Nanobody substitutions against a Bacteroidota immunity protein 30 domain

A helical tryptophan, with a histidine about one turn away, marked the binding site on the target, an immunity protein 30 domain-containing protein from Bacteroidota. A cluster of aspartates lay on another helix. None of the nanobodies described was made or assayed; all structures and outcomes were computed.

Target sequence: MKNSLEIISSIKSFHPKDGNWLELDDLIDQLWTLDKPEVGINVLFNLFEKYNKSDGEGVFWSILHGLETLDYEEQLYQSLLYKPSFMGIIMLNRIENSGSELIADKSIADLKVHIKNNPEVDQELLAEL

Starting nanobody: QVQLQESGGGLVQPGGSLRLSCAASGFTFSKYDMYWVRQAPEKGLEWVSTIDPNGKSAYYKDSVKGRFTVSRDNAKNTLYLQMNSLKPEDAAQYYCAKYSYSFSSFLSGGGSRGQGTQVTVSS

Here is the predicted structure of the unmutated complex.
């Protein structure tokens, strides 16, 4: 039986061998069954940042849906300031598409300007804005 | 209760096209992300495509980008997958699915998929 520290450590050290993301899916499922799954929010955004041009062969969509059930917006905001990611930008756009002008009480428009000015953001990421 | 019914599969030659449909009922279709996933014999479940609730954004696994197009008609509660330039490696049972917290939930038969529709690509 894995505890939260073991699950978080396993996610942090995860690397897809030969493009195989399914082992991550098992870890994510275990994370969502914890009493306090919010303990994993930061490691999950770190995972998005680490593979910032990937959707995890679909596994990152399962992460996105679970995160959207939690109080995630402050961590998403900080993640996008630090290292914009494909999945992070999708989550920002989903907030905006719901009709909100704000993320964690801060302007989405201002955050998008910040992302566009980030020198690590290339054409692939800009296209998702 | 959630009900999903896939159709439109069949036998096609390499390079051919098929259009899959998924009729949805038992939930507010327009509020949910919808997925296409596929499973070949003796292989695991493979994500193919995702489309957001309003149909504005669609995402694809790399091997089908440019060949497959997902769409939805929220007035008809129907999800579609247009598959062009089909290859032998695309042969699989195709399922539509309402969003999931993990593929493990889908594989355990968690009730958010239909019976599937078979796509066969023969040379």
């Amino acid at each position: 039986m894995k505890n939260s520290l073991e699950i978080i450590s396993s996610i942090k050290s995860f690397h897809p061998k030969d493009g195989n993301w399914l082992e991550l899916d098992d870890l994510i499922d275990q994370l969502w069954t914890l009493d306090k799954p919010e303990v994993g929010i930061n490691v999950l955004f770190n995972l998005f940042e680490k593979y910032n041009k990937s959707d995890g062969e679909g596994v990152f969509w399962s992460i996105l849906h679970g995160l959207e059930t939690l109080d995630y917006e402050e961590q998403l905001y900080q993640s996008l300031l630090y290292k914009p990611s494909f999945m992070g930008i999708i989550m920002l756009n989903r907030i905006e598409n719901s009709g909100s002008e704000l993320i964690a009480d801060k302007s989405i428009a201002d955050l998008k300007v910040h992302i566009k000015n980030n020198p690590e953001v290339d054409q692939e990421l800009l296209a998702e804005l | 209760q959630v009900q999903l019914q896939e159709s439109g599969g069949g036998l096609v030659q390499p390079g051919g096209s098929l259009r899959l449909s998924c009729a949805a009922s038992g939930f507010t279709f327009s509020k949910y992300d919808m997925y296409w996933v596929r499973q070949a014999p003796e292989k695991g479940l493979e994500w193919v495509s995702t489309i957001d609730p309003n149909g504005k954004s669609a995402y694809y696994k790399d091997s089908v980008k440019g060949r497959f197009t997902v769409s939805r008609d929220n007035a008809k509660n129907t999800l579609y997958l247009q598959m062009n330039s089909l290859k032998p490696e695309d042969a699989a049972q195709y399922y539509c699915a309402k969003y999931s917290y993990s593929f493990s939930s889908f594989l355990s038969g968690g009730g958010s998929r239909g019976q599937g529709t078979q796509v066969t690509v023969s040379s």

Residues were numbered sequentially along each chain, not by antibody convention. In the starting model, binder Tyr35, Trp47, Thr50 and Tyr59 gathered around target Trp61, while binder Asp33, Tyr35, Tyr99 and Tyr101 met target His65. The binder's CDR3 loop also reached target Asp25, Asp26 and Asp29.

1. Threonine in place of binder Ser102 came out far behind in the prediction. The serine had nestled against target Asp29 and hydrogen-bonded to it, whereas the variant could not be placed reliably. Threonine retains a hydroxyl, so its added methyl branch may have been the difficulty.

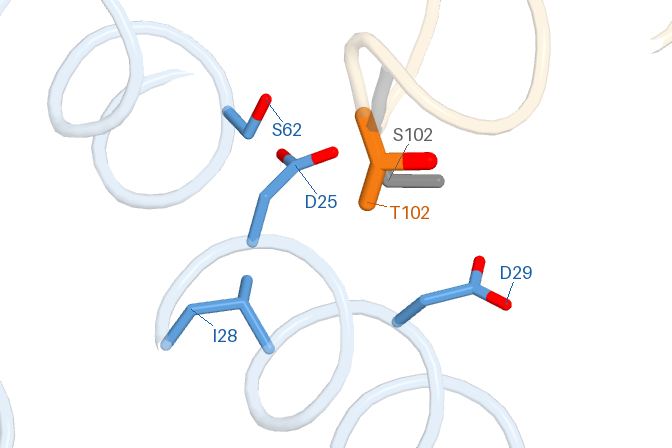
Threonine in place of Ser102 near target Asp25, Asp29 and Ser62, with the old side chain gray, the new one orange and target residues blue. Here and below, any dashes link polar atoms that lie close in one sampled model; the text follows the consensus of the predictions, so the two can differ.

2. Arginine in place of Asp52 and phenylalanine in place of Tyr59, both in CDR2, put the binder far behind in the prediction. Asp52 had grazed target Arg94 and Asn97, and Tyr59 had rested against target Trp61, Phe86 and Ile90. No dependable binding arrangement emerged. Repulsion between the new arginine and Arg94 was plausible, but the substitutions were not separated.

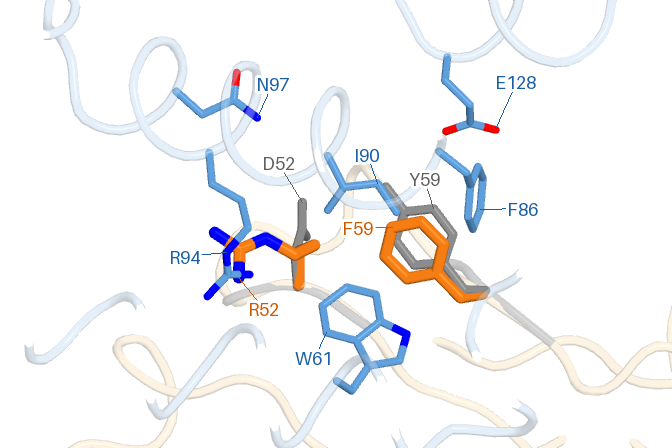
Arginine in place of Asp52 and phenylalanine in place of Tyr59, overlaid on the earlier pose near target Trp61, Phe86 and Arg94.

3. With alanine in place of Tyr32 in CDR1, the binder came out ahead in the prediction and became the working design. Neither side chain touched the target consistently, so contacts did not explain the gain.

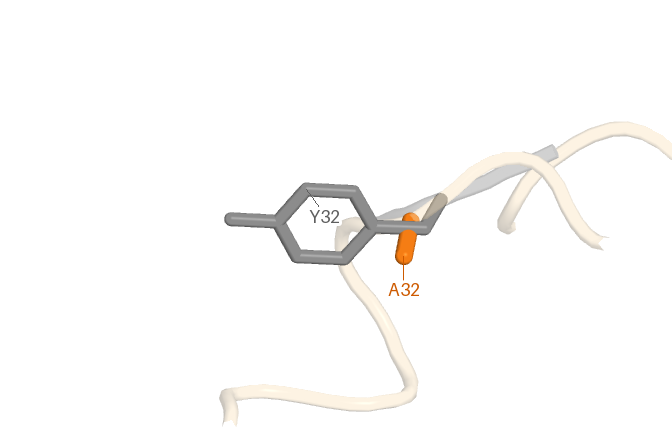
Alanine in place of Tyr32, with no target residue near enough to show.

4. Leucine in place of binder Tyr35, with serine in place of Tyr99, fell behind in the prediction. Tyr35 had lain against target Trp61 and His65 and hydrogen-bonded to the histidine; leucine made no lasting contact. Ser99 still met His65 and added a hydrogen bond, making the loss of Tyr35 the likelier cost.

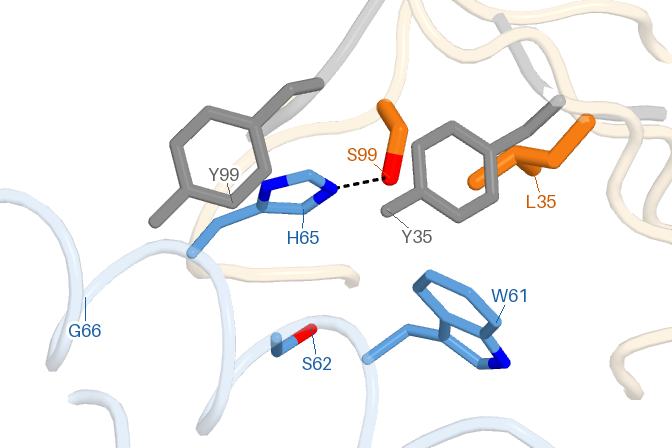
Leucine in place of Tyr35 and serine in place of Tyr99, near target Trp61 and His65.

5. Serine in place of Asn54 in CDR2 came out ahead in the prediction and joined Ala32 in the working design. Neither residue engaged the target steadily, leaving the reason unclear.

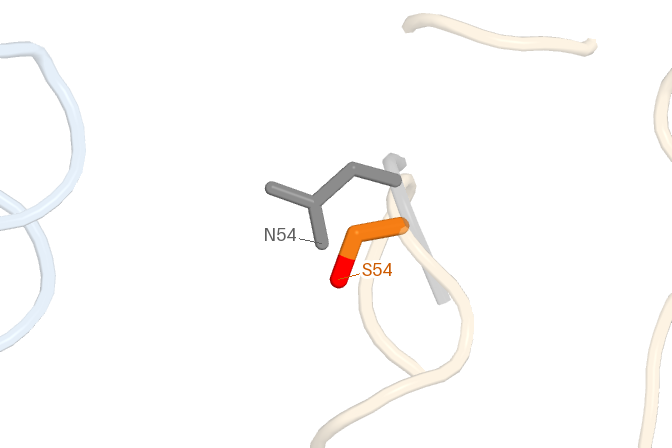
Serine in place of Asn54, with no target residue within drawing distance.

6. Glycine in place of binder Tyr99 came out about level in the prediction and was not kept. Contact with target His65 became marginal. Binder Tyr101 and Ser102 lost their packing against target Trp32 and Asp29, respectively, while binder Phe103 reached target Leu22. The ring at position 99 thus appeared dispensable.

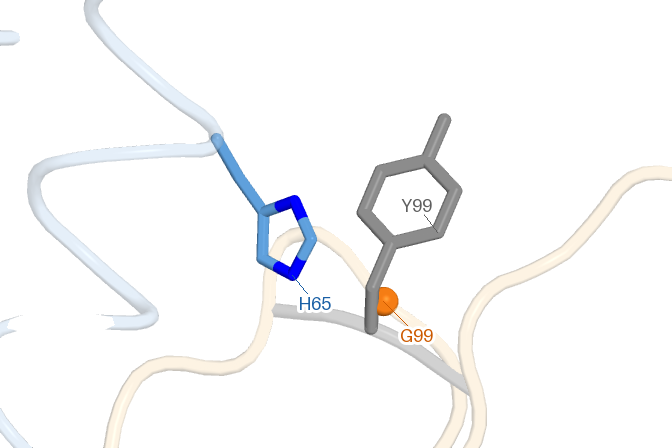
Glycine in place of Tyr99, beside target His65.

7. A binder with valine in place of Asp33 and tyrosine in place of Ser102 finished far behind in the prediction. Asp33 had touched target His65 and formed a salt bridge with Arg94, while Ser102 had bonded to target Asp29. The variant's placement was uncertain. Lost charge pairing, added bulk at 102 or both could have been responsible.

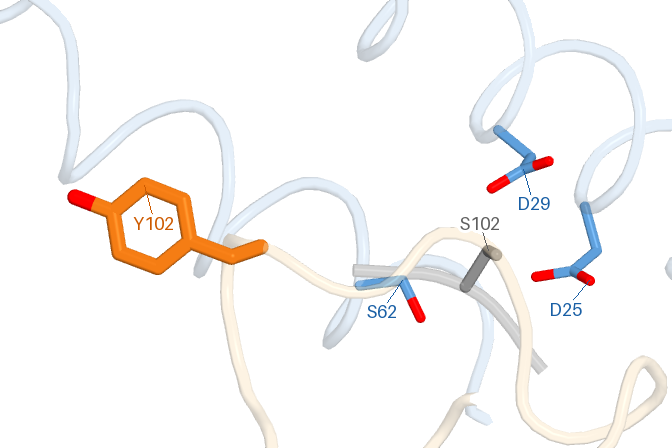
Tyrosine in place of Ser102, overlaid on the earlier pose near target Asp25, Asp29 and Ser62.

8. This round combined phenylalanine in place of binder Tyr59 with isoleucine in place of Ser102, and came out behind in the prediction. Phenylalanine preserved the ring contacts but lacked the hydrogen bond that Tyr59 by now made to target Glu128. Isoleucine, without serine's hydroxyl, only brushed target Asp29. Binder Trp47 also lost target Trp61, and binder Tyr101 lost target Trp32. Either missing hydroxyl may have mattered.

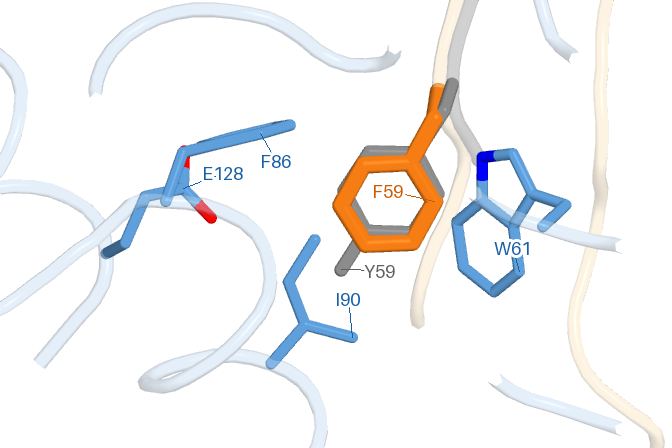
Phenylalanine in place of Tyr59, among target Trp61, Phe86, Ile90 and Glu128.

9. Proline in place of binder Tyr35 landed far behind in the prediction, with no reliably modelled complex. Like leucine, proline offered neither an aromatic ring for target Trp61 nor a hydroxyl for His65, and it may also have distorted the backbone.

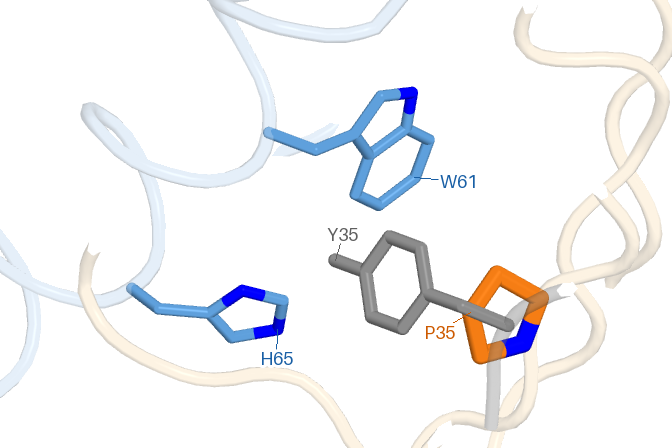
Proline in place of Tyr35, near target Trp61 and His65.

10. Tryptophan in place of Tyr59 and alanine in place of Tyr99 left the binder behind in the prediction. Tryptophan kept target Trp61, Ile90 and the Glu128 hydrogen bond but lost Phe86; alanine still touched target His65. CDR3 gave up packing against target Asp29, Gly58 and Thr69, although its Ser104 gained a hydrogen bond to Asp29. Since glycine had been tolerated at 99, the larger ring at 59 seemed the more probable cause.

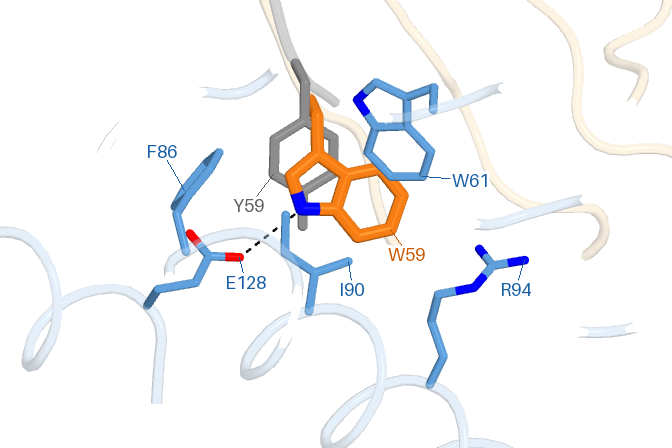
Tryptophan in place of Tyr59, near target Trp61, Phe86, Ile90 and Glu128.

11. Lysine in place of binder Ser104 roughly tied with the working design in the prediction and was not adopted. A salt bridge to target Asp26 replaced side-chain hydrogen bonds to Asp25 and Asp26, while the backbone bond to Asp25 persisted. The exchange was apparently an even one.

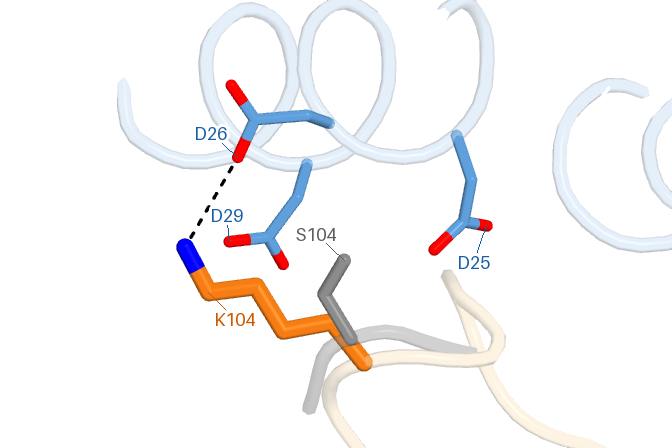
Lysine in place of Ser104, beside target Asp25, Asp26 and Asp29.

12. With tryptophan in place of framework Thr50, the binder came out far behind in the prediction. Both residues contacted target Trp61, but binder Tyr59 and Ser104 lost hydrogen bonds to target Glu128 and Asp26, respectively, and binder Tyr101 no longer leaned on target Trp32. The bulky indole may have nudged the surfaces out of alignment.

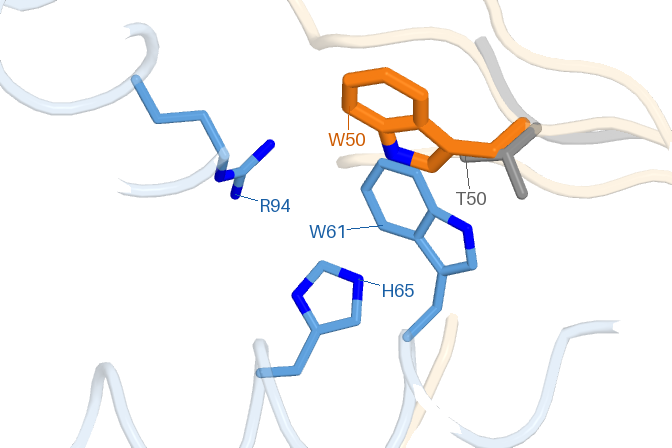
Tryptophan in place of Thr50, near target Trp61, His65 and Arg94.

13. Asparagine in place of binder Ser57, together with phenylalanine in place of Ser100, came out far ahead in the prediction, and both entered the working design. Asn57 lightly touched target Asn97, where serine had had no steady partner. Phe100, like its predecessor, only skimmed target Ser62 and His65. Binder Tyr101 lost packing against target Trp32, and binder Asp62 approached the like-charged target Glu57. These changes did not account for so large a gain.

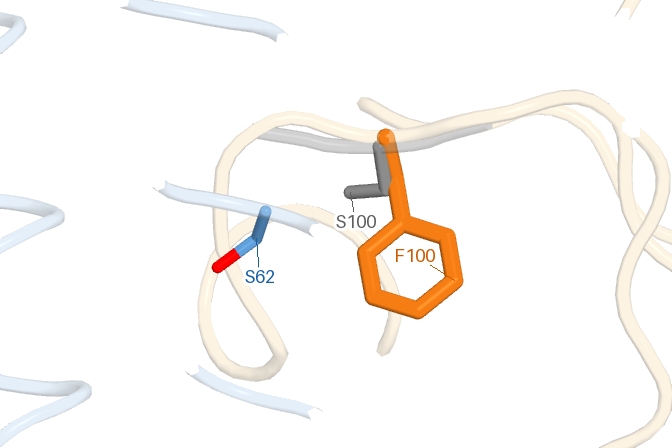
Phenylalanine in place of Ser100, beside target Ser62.

14. Arginine in place of binder Ser102 fell far behind in the prediction. Despite the nearby aspartates, it lost serine's bond to target Asp29 and found no stable partner. Neighbouring CDR3 residues lost hydrogen bonds to target Trp32 and Asp25 and contact with Gly58. Small size seemed to matter more here than complementary charge.

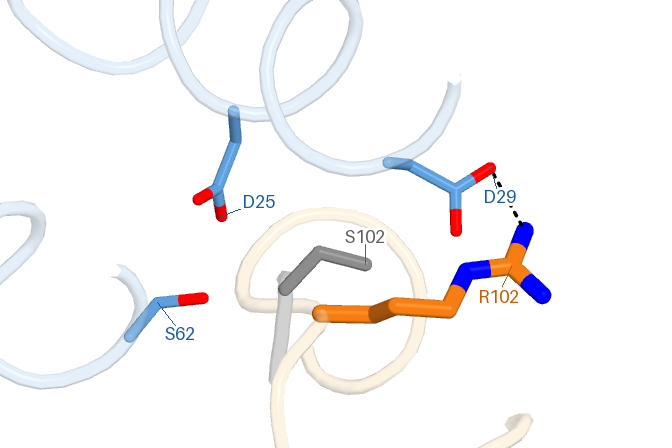
Arginine in place of Ser102, near target Asp25, Asp29 and Ser62.

15. Serine in place of binder Phe100, paired with arginine in place of Ser104, came out behind in the prediction. Position 100 kept its faint contacts, and binder Tyr101 settled back against target Trp32. Arginine traded side-chain hydrogen bonds to target Asp25 and Asp26 for an Asp26 salt bridge. Lysine had made that trade without evident cost in round 11, which suggested, without proving, that removing Phe100 caused the decline.

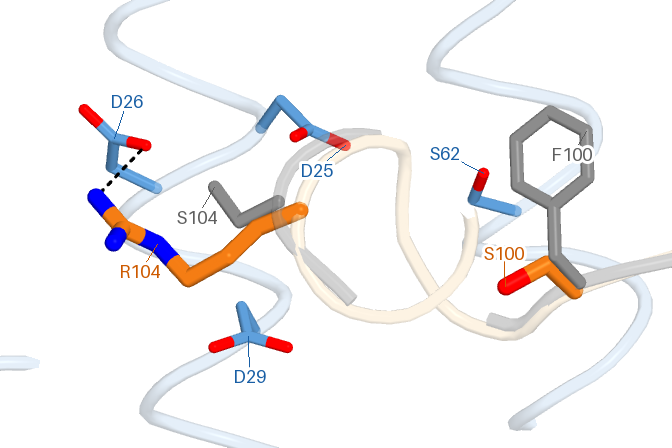
Serine in place of Phe100 and arginine in place of Ser104, near target Asp25, Asp26, Asp29 and Ser62.

The best design was that of round 13, carrying Ala32, Ser54, Asn57 and Phe100. It came out far ahead of the start in the prediction, with a confidently modelled interface.

Final nanobody: QVQLQESGGGLVQPGGSLRLSCAASGFTFSKADMYWVRQAPEKGLEWVSTIDPSGKNAYYKDSVKGRFTVSRDNAKNTLYLQMNSLKPEDAAQYYCAKYFYSFSSFLSGGGSRGQGTQVTVSS

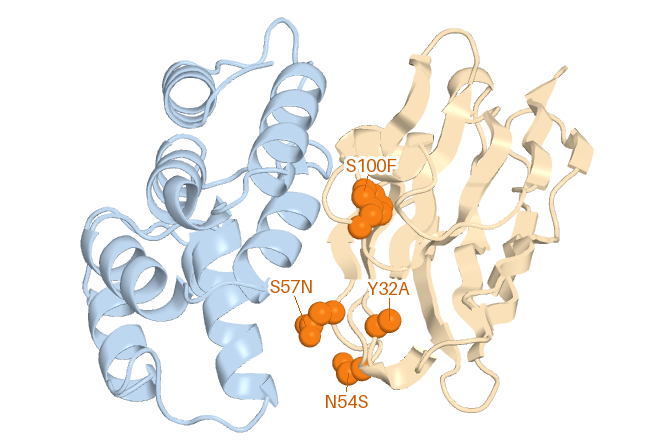
The final complex, with the target pale blue, the binder pale orange and side chains differing from the start as orange spheres.

Overall, the predictions favored preserving the central contacts and varying positions that had little contact with the target: alanine at 32, serine at 54, and asparagine at 57 together with phenylalanine at 100. Around target Trp61 and His65, they favored binder tyrosines at 35 and 59, each offering a ring and a hydroxyl, and a compact residue at 50. Binder Trp47, Tyr101 and Phe103 supplied further aromatic packing, while binder Asp33 and Lys61 paired with target Arg94 and Glu57, though none of these was varied alone. At the target's aspartate cluster, the preference was for a small, unbranched hydrogen-bond donor, serine, at binder position 102. Position 104 tolerated lysine, and 99 tolerated glycine. The changes to avoid, by these predictions, were enlarging Ser102, putting a bulky ring at 50 and removing Tyr35.